# Nanobody variants against phage tail assembly chaperone G

The target is phage tail assembly chaperone G from Lactobacillales.

Target sequence: MAISISFKVDGKMNTFKKDDIYFSDNIRAVKHTIVQSKFYNSDDPTPEKYEEMQDDFCEMIADIFNNEFSADQFKRGLSLSSHKKAEEIFTLALGGKVKKDEKEKK

Starting nanobody, numbered sequentially along the chain: EVQLVESGGGVVQPGGSLRLSCAASGFPIGIYYMAWYRQAAGIERELIASISPFDATFYVDSVKGRFTISRDNSENTMYLQMNSLRAEDTGLYYCARQLSPFMPYGYWGQGTLVTVSS

Predicted structure:
Amino acid sequence: MAISISFKVDGKMNTFKKDDIYFSDNIRAVKHTIVQSKFYNSDDPTPEKYEEMQDDFCEMIADIFNNEFSADQFKRGLSLSSHKKAEEIFTLALGGKVKKDEKEKK
Amino acid sequence: EVQLVESGGGVVQPGGSLRLSCAASGFPIGIYYMAWYRQAAGIERELIASISPFDATFYVDSVKGRFTISRDNSENTMYLQMNSLRAEDTGLYYCARQLSPFMPYGYWGQGTLVTVSS
């Protein structure tokens, strides 16, 4: 499944593309869910822990796109209006495996 | 304490609409993944829709285009707008706080019953 994401690098909009989501991308996305679980199960959710979780999200997206951009470039260049696309990419990397294995029927 | 209370279920005819609400307390829904699940008689509870902290949404194919998940962080409430209802949509509907897009926290309320029949 082809994916793309657009955000500003040095003030200019850039689009990065990938031809498919591979098993290594699924593994990286699953690793992020473990990071998420640490935050969302915590009795002490601090701003620092929230940032650590979101930094791992940005690293995950960069890894999925073969580090054609750094996590920091992505974090600083992604508008909140475009953050939805990054979440969709994350969901695709996870959901294609979990959702289809749960036998969704039409 | 974390609490989720579903409401808005009822009896409707095929083609009808319902809007479900999930009132949350004990946590701010805005930074969590949230979801709706459905359980028909004799079937395991199934994820039907989810929403991320940044409003990315996911729908199973059977409800895509007919159901809309949304939330109002200021009211700490999530919604499910259900249009073009079908008999197969009948079931007990639960909202859930998630650990990730597809992994529920494991807390389940009583649910709200939706019955679609003529």

All structures and binding outcomes here are predictions from modeled complexes, not measurements.

## The CDR2 and CDR3 loops

Problem: How does a variant combining F54Y in CDR2 with R97F and P101N in CDR3 compare with the start?

Solution: It ranks far worse and has no reliable pose. In the start, binder F54 rests on target L80 and H83, R97 grazes target Y40, and P101 lies against target F90 and L94. Polar asparagine may suit that last, hydrophobic patch poorly, but no replacement is isolated.

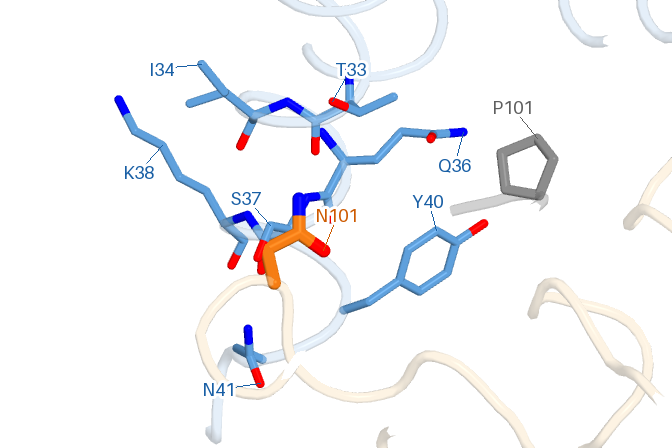
P101N overlaid on the earlier pose near target T33, S37 and Y40, with the old side chain gray, the new one orange and target residues blue. Dashes in these pictures mark polar contacts in a single prediction; only those that persist from model to model count as bonds in the text.

Problem: What does F54H do alone?

Solution: It is expected to hurt greatly, and the binder's placement becomes uncertain. Histidine is smaller and more polar than phenylalanine, so in this sequence it may fail to replace the packing against target L80 and H83.

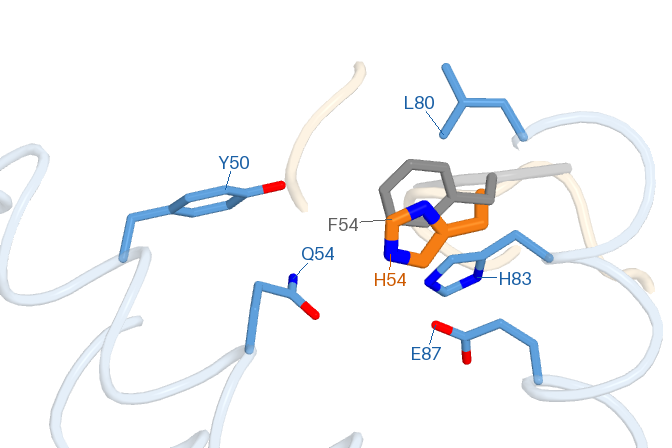
F54H overlaid on the earlier pose, with target L80, H83 and E87.

Problem: How does A56N, also in CDR2, fare?

Solution: The variant ranks far worse. Binder A56 fits against target K84 and E87, whereas asparagine yields no dependable pose, suggesting little room for a larger side chain.

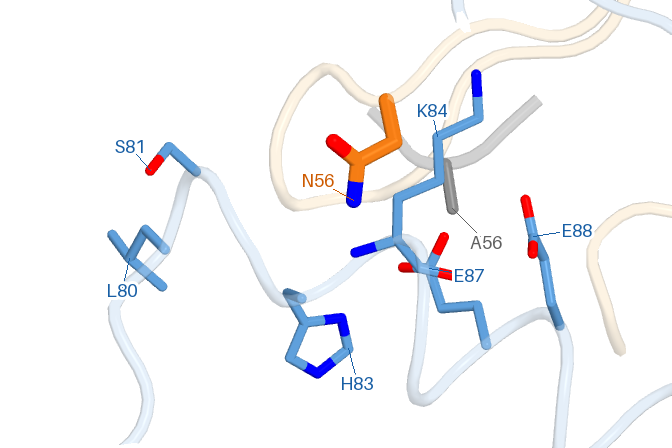
A56N with target K84, E87 and E88.

Problem: What follows from combining S52R in CDR2 with P101S and Y105W in CDR3?

Solution: They are expected to reduce affinity sharply, and no convincing complex emerges. Binder S52, beside target E87, and Y105, beside target N41, both grow, while the proline against target F90 and L94 disappears. Crowding or lost packing could be responsible.

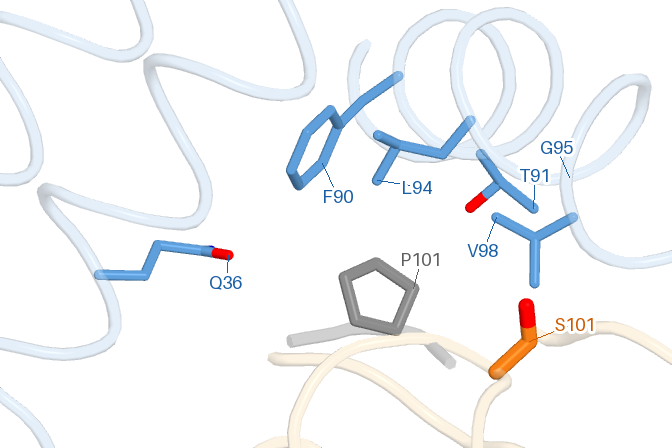
P101S overlaid on the earlier pose, with target F90, T91 and L94.

## The CDR3 and CDR1 contacts

Problem: What is the effect of Y105N alone?

Solution: It ranks far better and becomes the parent sequence, on which subsequent variants are built and against which they are judged. Tyrosine's packing against target N41 gives way to a hydrogen bond with the backbone of target Y40. Binder A56 loses contact with target K84, and S100 with target T33. The gain could reflect either the new bond or the removal of a bulky ring.

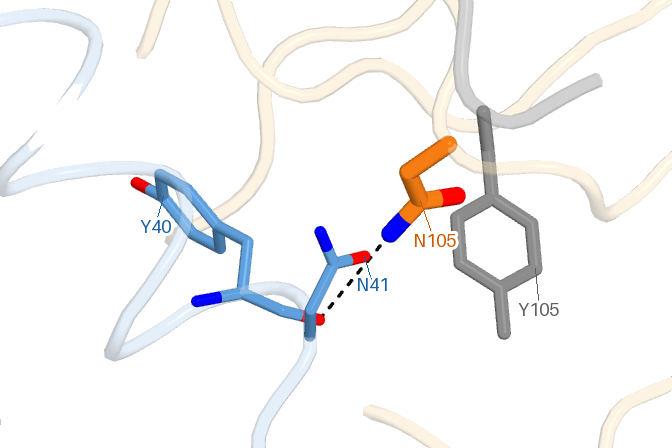
Y105N with target Y40 and N41.

Problem: How does N105I compare with this parent sequence?

Solution: It ranks about the same, so N105 stays. Isoleucine only brushes target Y40 and N41, and its side chain cannot hydrogen-bond. The earlier gain therefore probably owes more to removing tyrosine than to adding the bond.

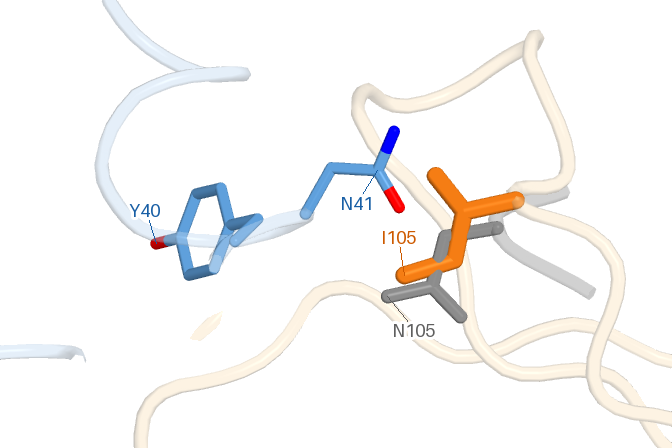
N105I with target Y40 and N41.

Problem: What happens with F102M in CDR3?

Solution: This replacement is expected to hurt. Phenylalanine contacts target T91, L94 and G96, while methionine keeps L94 and G96 but loses T91. A broad, rigid ring seems to cover this surface better than a flexible chain.

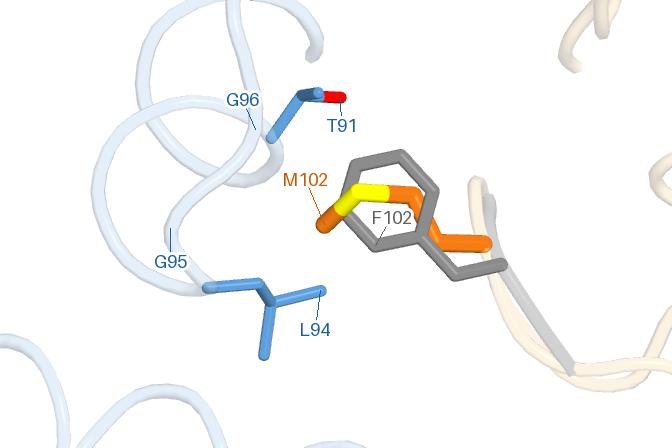
F102M with target T91, L94 and G96.

Problem: Where does I31D in CDR1 rank?

Solution: It ranks far worse. The binder backbone still hydrogen-bonds to target Y40, but isoleucine's packing against target F39 is gone. Placing a charge near this aromatic surface may add a cost, since aspartate gives up its surrounding water reluctantly.

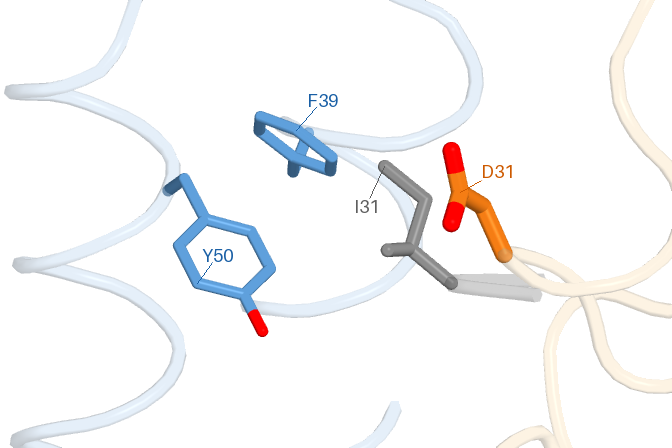
I31D with target F39 and Y50.

Problem: What does L99N do in CDR3?

Solution: It is expected to enhance affinity and joins N105 in the parent sequence. Asparagine preserves leucine's packing against target S37 and Y40 and adds a hydrogen bond to S37, so a similarly sized polar group appears to suit this site. Elsewhere, binder S100 regains target T33, while I31 loses target F39. That loss is tolerated, hinting that charge matters in the I31D result.

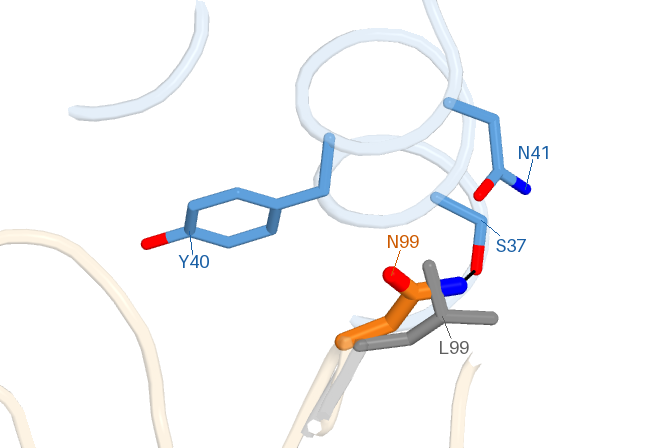
L99N with target S37, Y40 and N41.

## CDR2 and its neighboring loops

Problem: How does S52N affect the prediction?

Solution: The variant ranks far worse. Asparagine keeps serine's packing against target E87 and even adds a hydrogen bond to it, so the contacts do not explain the drop.

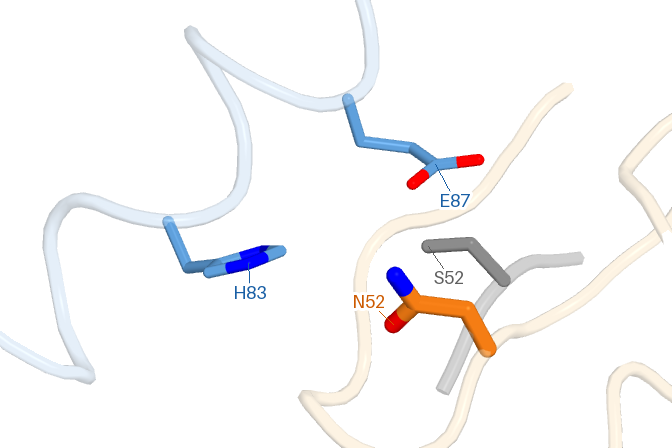
S52N with target H83 and E87.

Problem: What results from G30S in CDR1, F54H in CDR2 and M103I in CDR3 together?

Solution: The variant ranks better, and all three replacements enter the parent sequence. In a shifted pose, binder H54 gives up phenylalanine's contact with target L80, packs against and hydrogen-bonds to target H83 and E87, and also bonds to E87 through its own backbone. Binder I103 settles against target T33, which methionine only grazes, and position 30 has no steady contact either way.

Binder S52 gains a hydrogen bond to target E87, and A56 reaches target E88. Meanwhile, binder Y33 loses its bond to target E87 and its packing against E87 and Y40. Since F54H alone ranks far worse in the starting sequence, histidine's value seems to depend on its surroundings. No single replacement can take the credit.

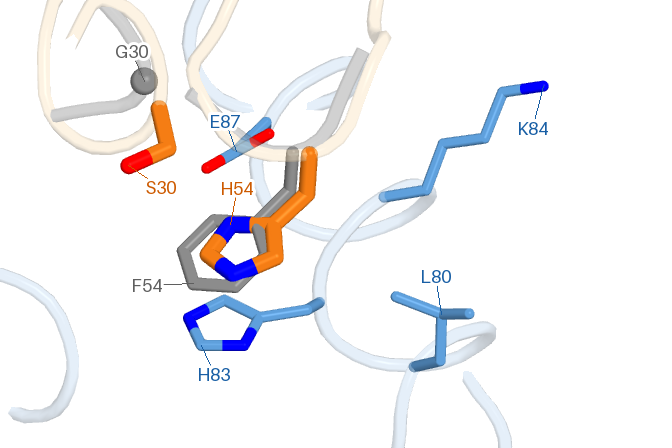
F54H and G30S with target L80, H83 and E87.

## Contacts across the three loops

Problem: How do D55S in CDR2 and N99P and F102V in CDR3 fare together?

Solution: They are expected to hurt badly, leaving the pose unresolved. Binder D55 only skims target K84 and E87. Proline cannot reproduce the hydrogen bonds that N99 now makes to target S37 and N41, and valine offers target T91 and L94 less surface than phenylalanine. Each might contribute.

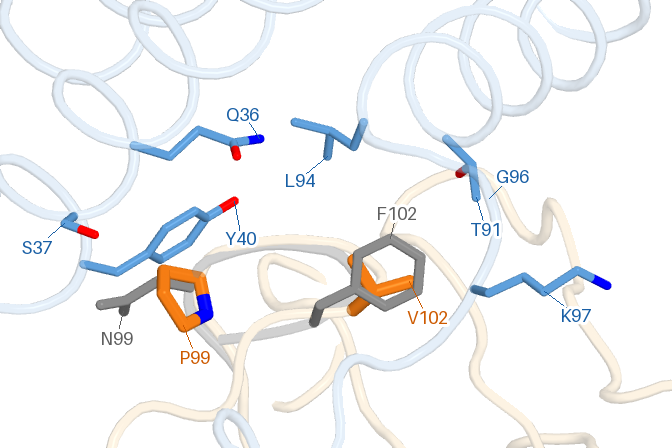
N99P and F102V with target S37, Y40, T91 and L94.

Problem: What about I31T and Y33L in CDR1, with S52K?

Solution: This variant ranks far worse and cannot be placed reliably. In the parent sequence, binder Y33 hydrogen-bonds to target Q36 and leans on target F90, S52 bonds to target E87, and the I31 backbone bonds to target Y40. Leucine lacks tyrosine's ring and hydroxyl, and lysine may be too long despite its complementary charge, but the effects cannot be separated.

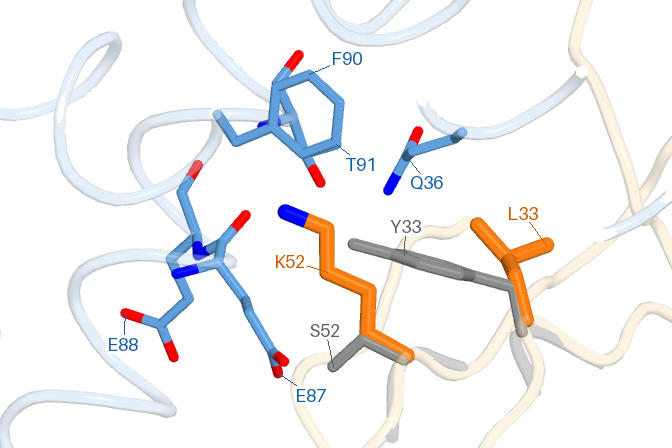
S52K and Y33L overlaid on the earlier pose, with target Q36, E87 and F90.

Problem: Where does a variant with Y33Q, the CDR2 replacement P53Y, and N99L rank?

Solution: It ranks far worse, with no trustworthy pose. It removes the binder ring lying on target F90 and the amide bonded to target S37 and N41. It also adds bulk where binder P53 lightly meets target E87. Any of these could matter.

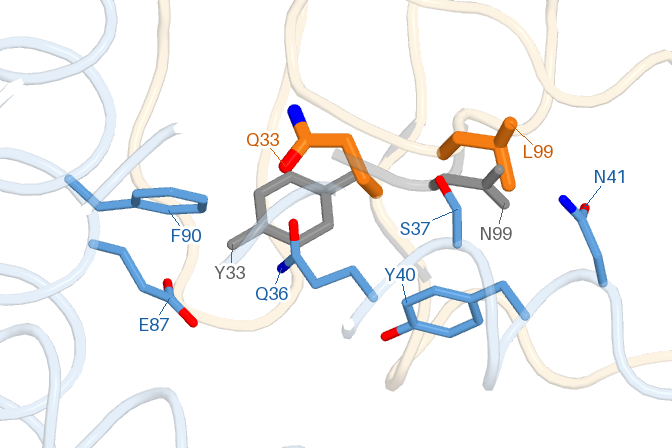
N99L and Y33Q overlaid on the earlier pose, with target Q36, S37, N41 and F90.

Problem: What is expected of Y32F in CDR1, combined with A56K and N99D?

Solution: A large reduction in affinity is expected, and the modeled arrangement is uncertain. Binder Y32, which rests on target Y40, loses its hydroxyl. Lysine may crowd target E87 and E88 despite their opposite charge, and aspartate lacks asparagine's hydrogen-bond donor near target S37 and N41. Their individual shares are unknown.

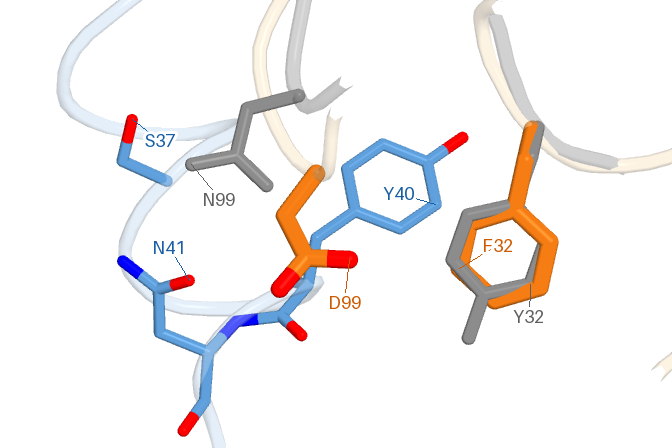
N99D and Y32F overlaid on the earlier pose, with target S37, Y40 and N41.

## Side chains facing the target helices

Problem: What does N99R do alone?

Solution: It ranks worse. Arginine keeps the contact with target Y40 but loses the packing against S37 and the hydrogen bonds to S37 and N41, although binder I31 recovers target F39. A short amide apparently matches these polar partners better than a long, charged chain.

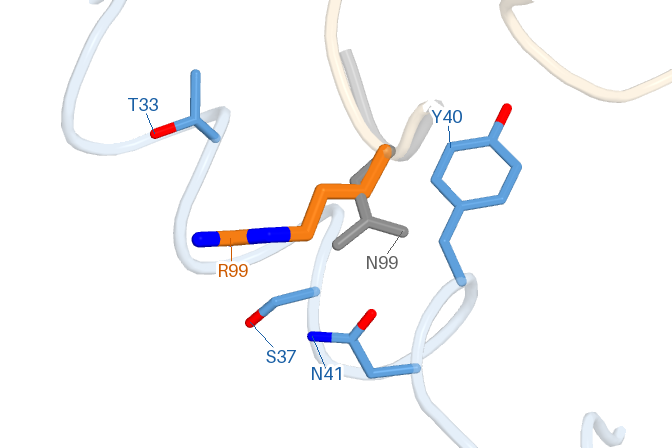
N99R with target S37, Y40 and N41.

Problem: How does A56V compare with the parent sequence?

Solution: It is expected to hurt greatly. Valine touches target K84 as well as E87 and E88, but binder S52 loses its packing against target E87, H54 its backbone bond to that residue, and P101 its contact with target T91. As with A56N, extra bulk is the likely cause, here seemingly nudging other contacts apart.

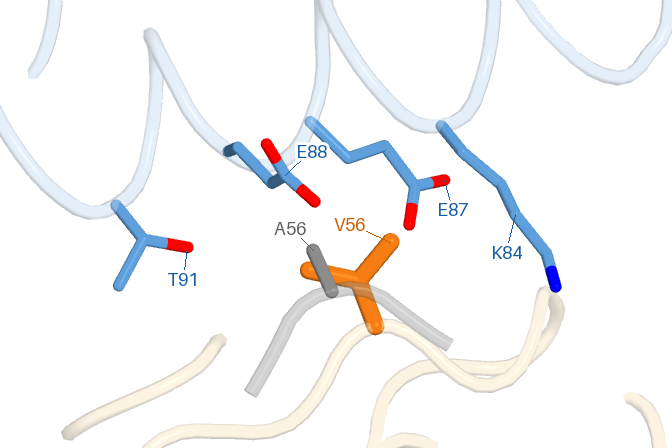
A56V with target K84, E87, E88 and T91.

Problem: What is the effect of H54R?

Solution: The variant ranks far worse and has no well-defined pose. Arginine could in principle pair with target E87, but it probably cannot copy the compact ring's packing and hydrogen bonds with both H83 and E87.

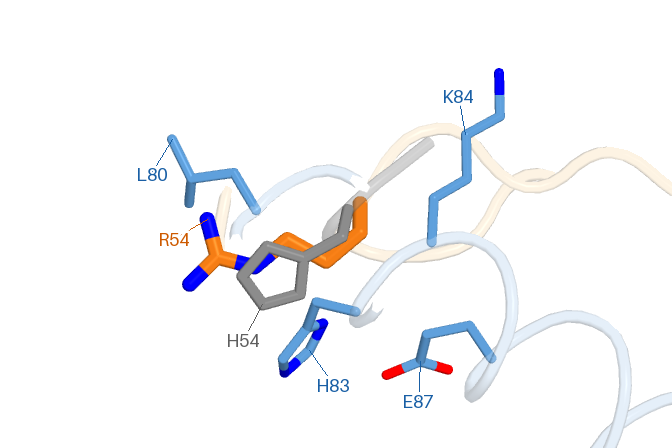
H54R with target H83, K84 and E87.

Problem: How do I31L and Y33F in CDR1 fare with S100P in CDR3?

Solution: Together they are expected to reduce affinity greatly, and the binder's position is uncertain. Y33F removes the hydroxyl available to bond with target Q36, proline constrains the loop beside target T33, and leucine reshapes a residue whose backbone bonds to target Y40. None is tested alone.

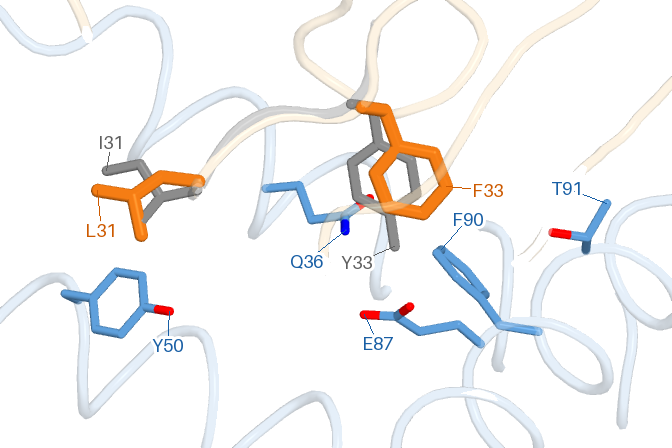
Y33F and I31L overlaid on the earlier pose, with target Q36, E87 and F90.

## The whole interface

The best design carries G30S, F54H, L99N, M103I and Y105N. It ranks far better than the start, and its interface is predicted with confidence.

Final sequence: EVQLVESGGGVVQPGGSLRLSCAASGFPISIYYMAWYRQAAGIERELIASISPHDATFYVDSVKGRFTISRDNSENTMYLQMNSLRAEDTGLYYCARQNSPFIPNGYWGQGTLVTVSS

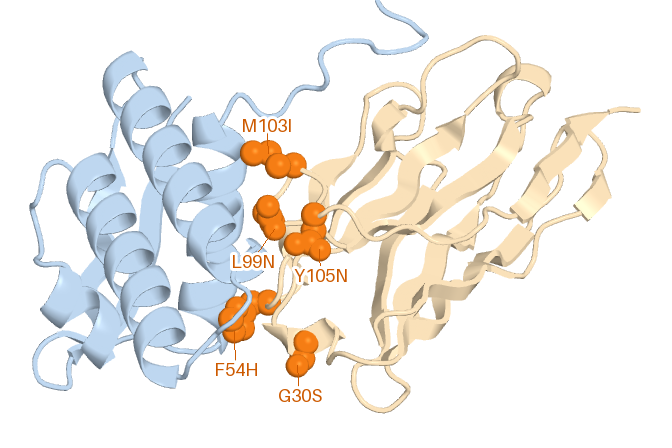
The final complex, with the target pale blue, the binder pale orange and side chains that differ from the start as orange spheres.

Around target H83, E87 and E88, the predictions favor a compact CDR2, with small residues at binder positions 52 and 56. Histidine suits position 54 in the final setting, which includes S30 and I103, though not in the starting sequence. For the patch at target F90, T91 and L94, they favor keeping the rings of binder P101 and F102, along with Y33, which also bonds to target Q36.

Near target S37, Y40 and N41, they favor a short, neutral amide at binder position 99 and something smaller than tyrosine at 105, where asparagine and isoleucine rank alike. Binder I31 and Y32 hold target Y40, while S100 and I103 cover target T33.

The predictions argue against enlarging binder positions 52 or 56, placing aspartate at 31 or arginine at 54 or 99, and giving up the aromatic ring at 102.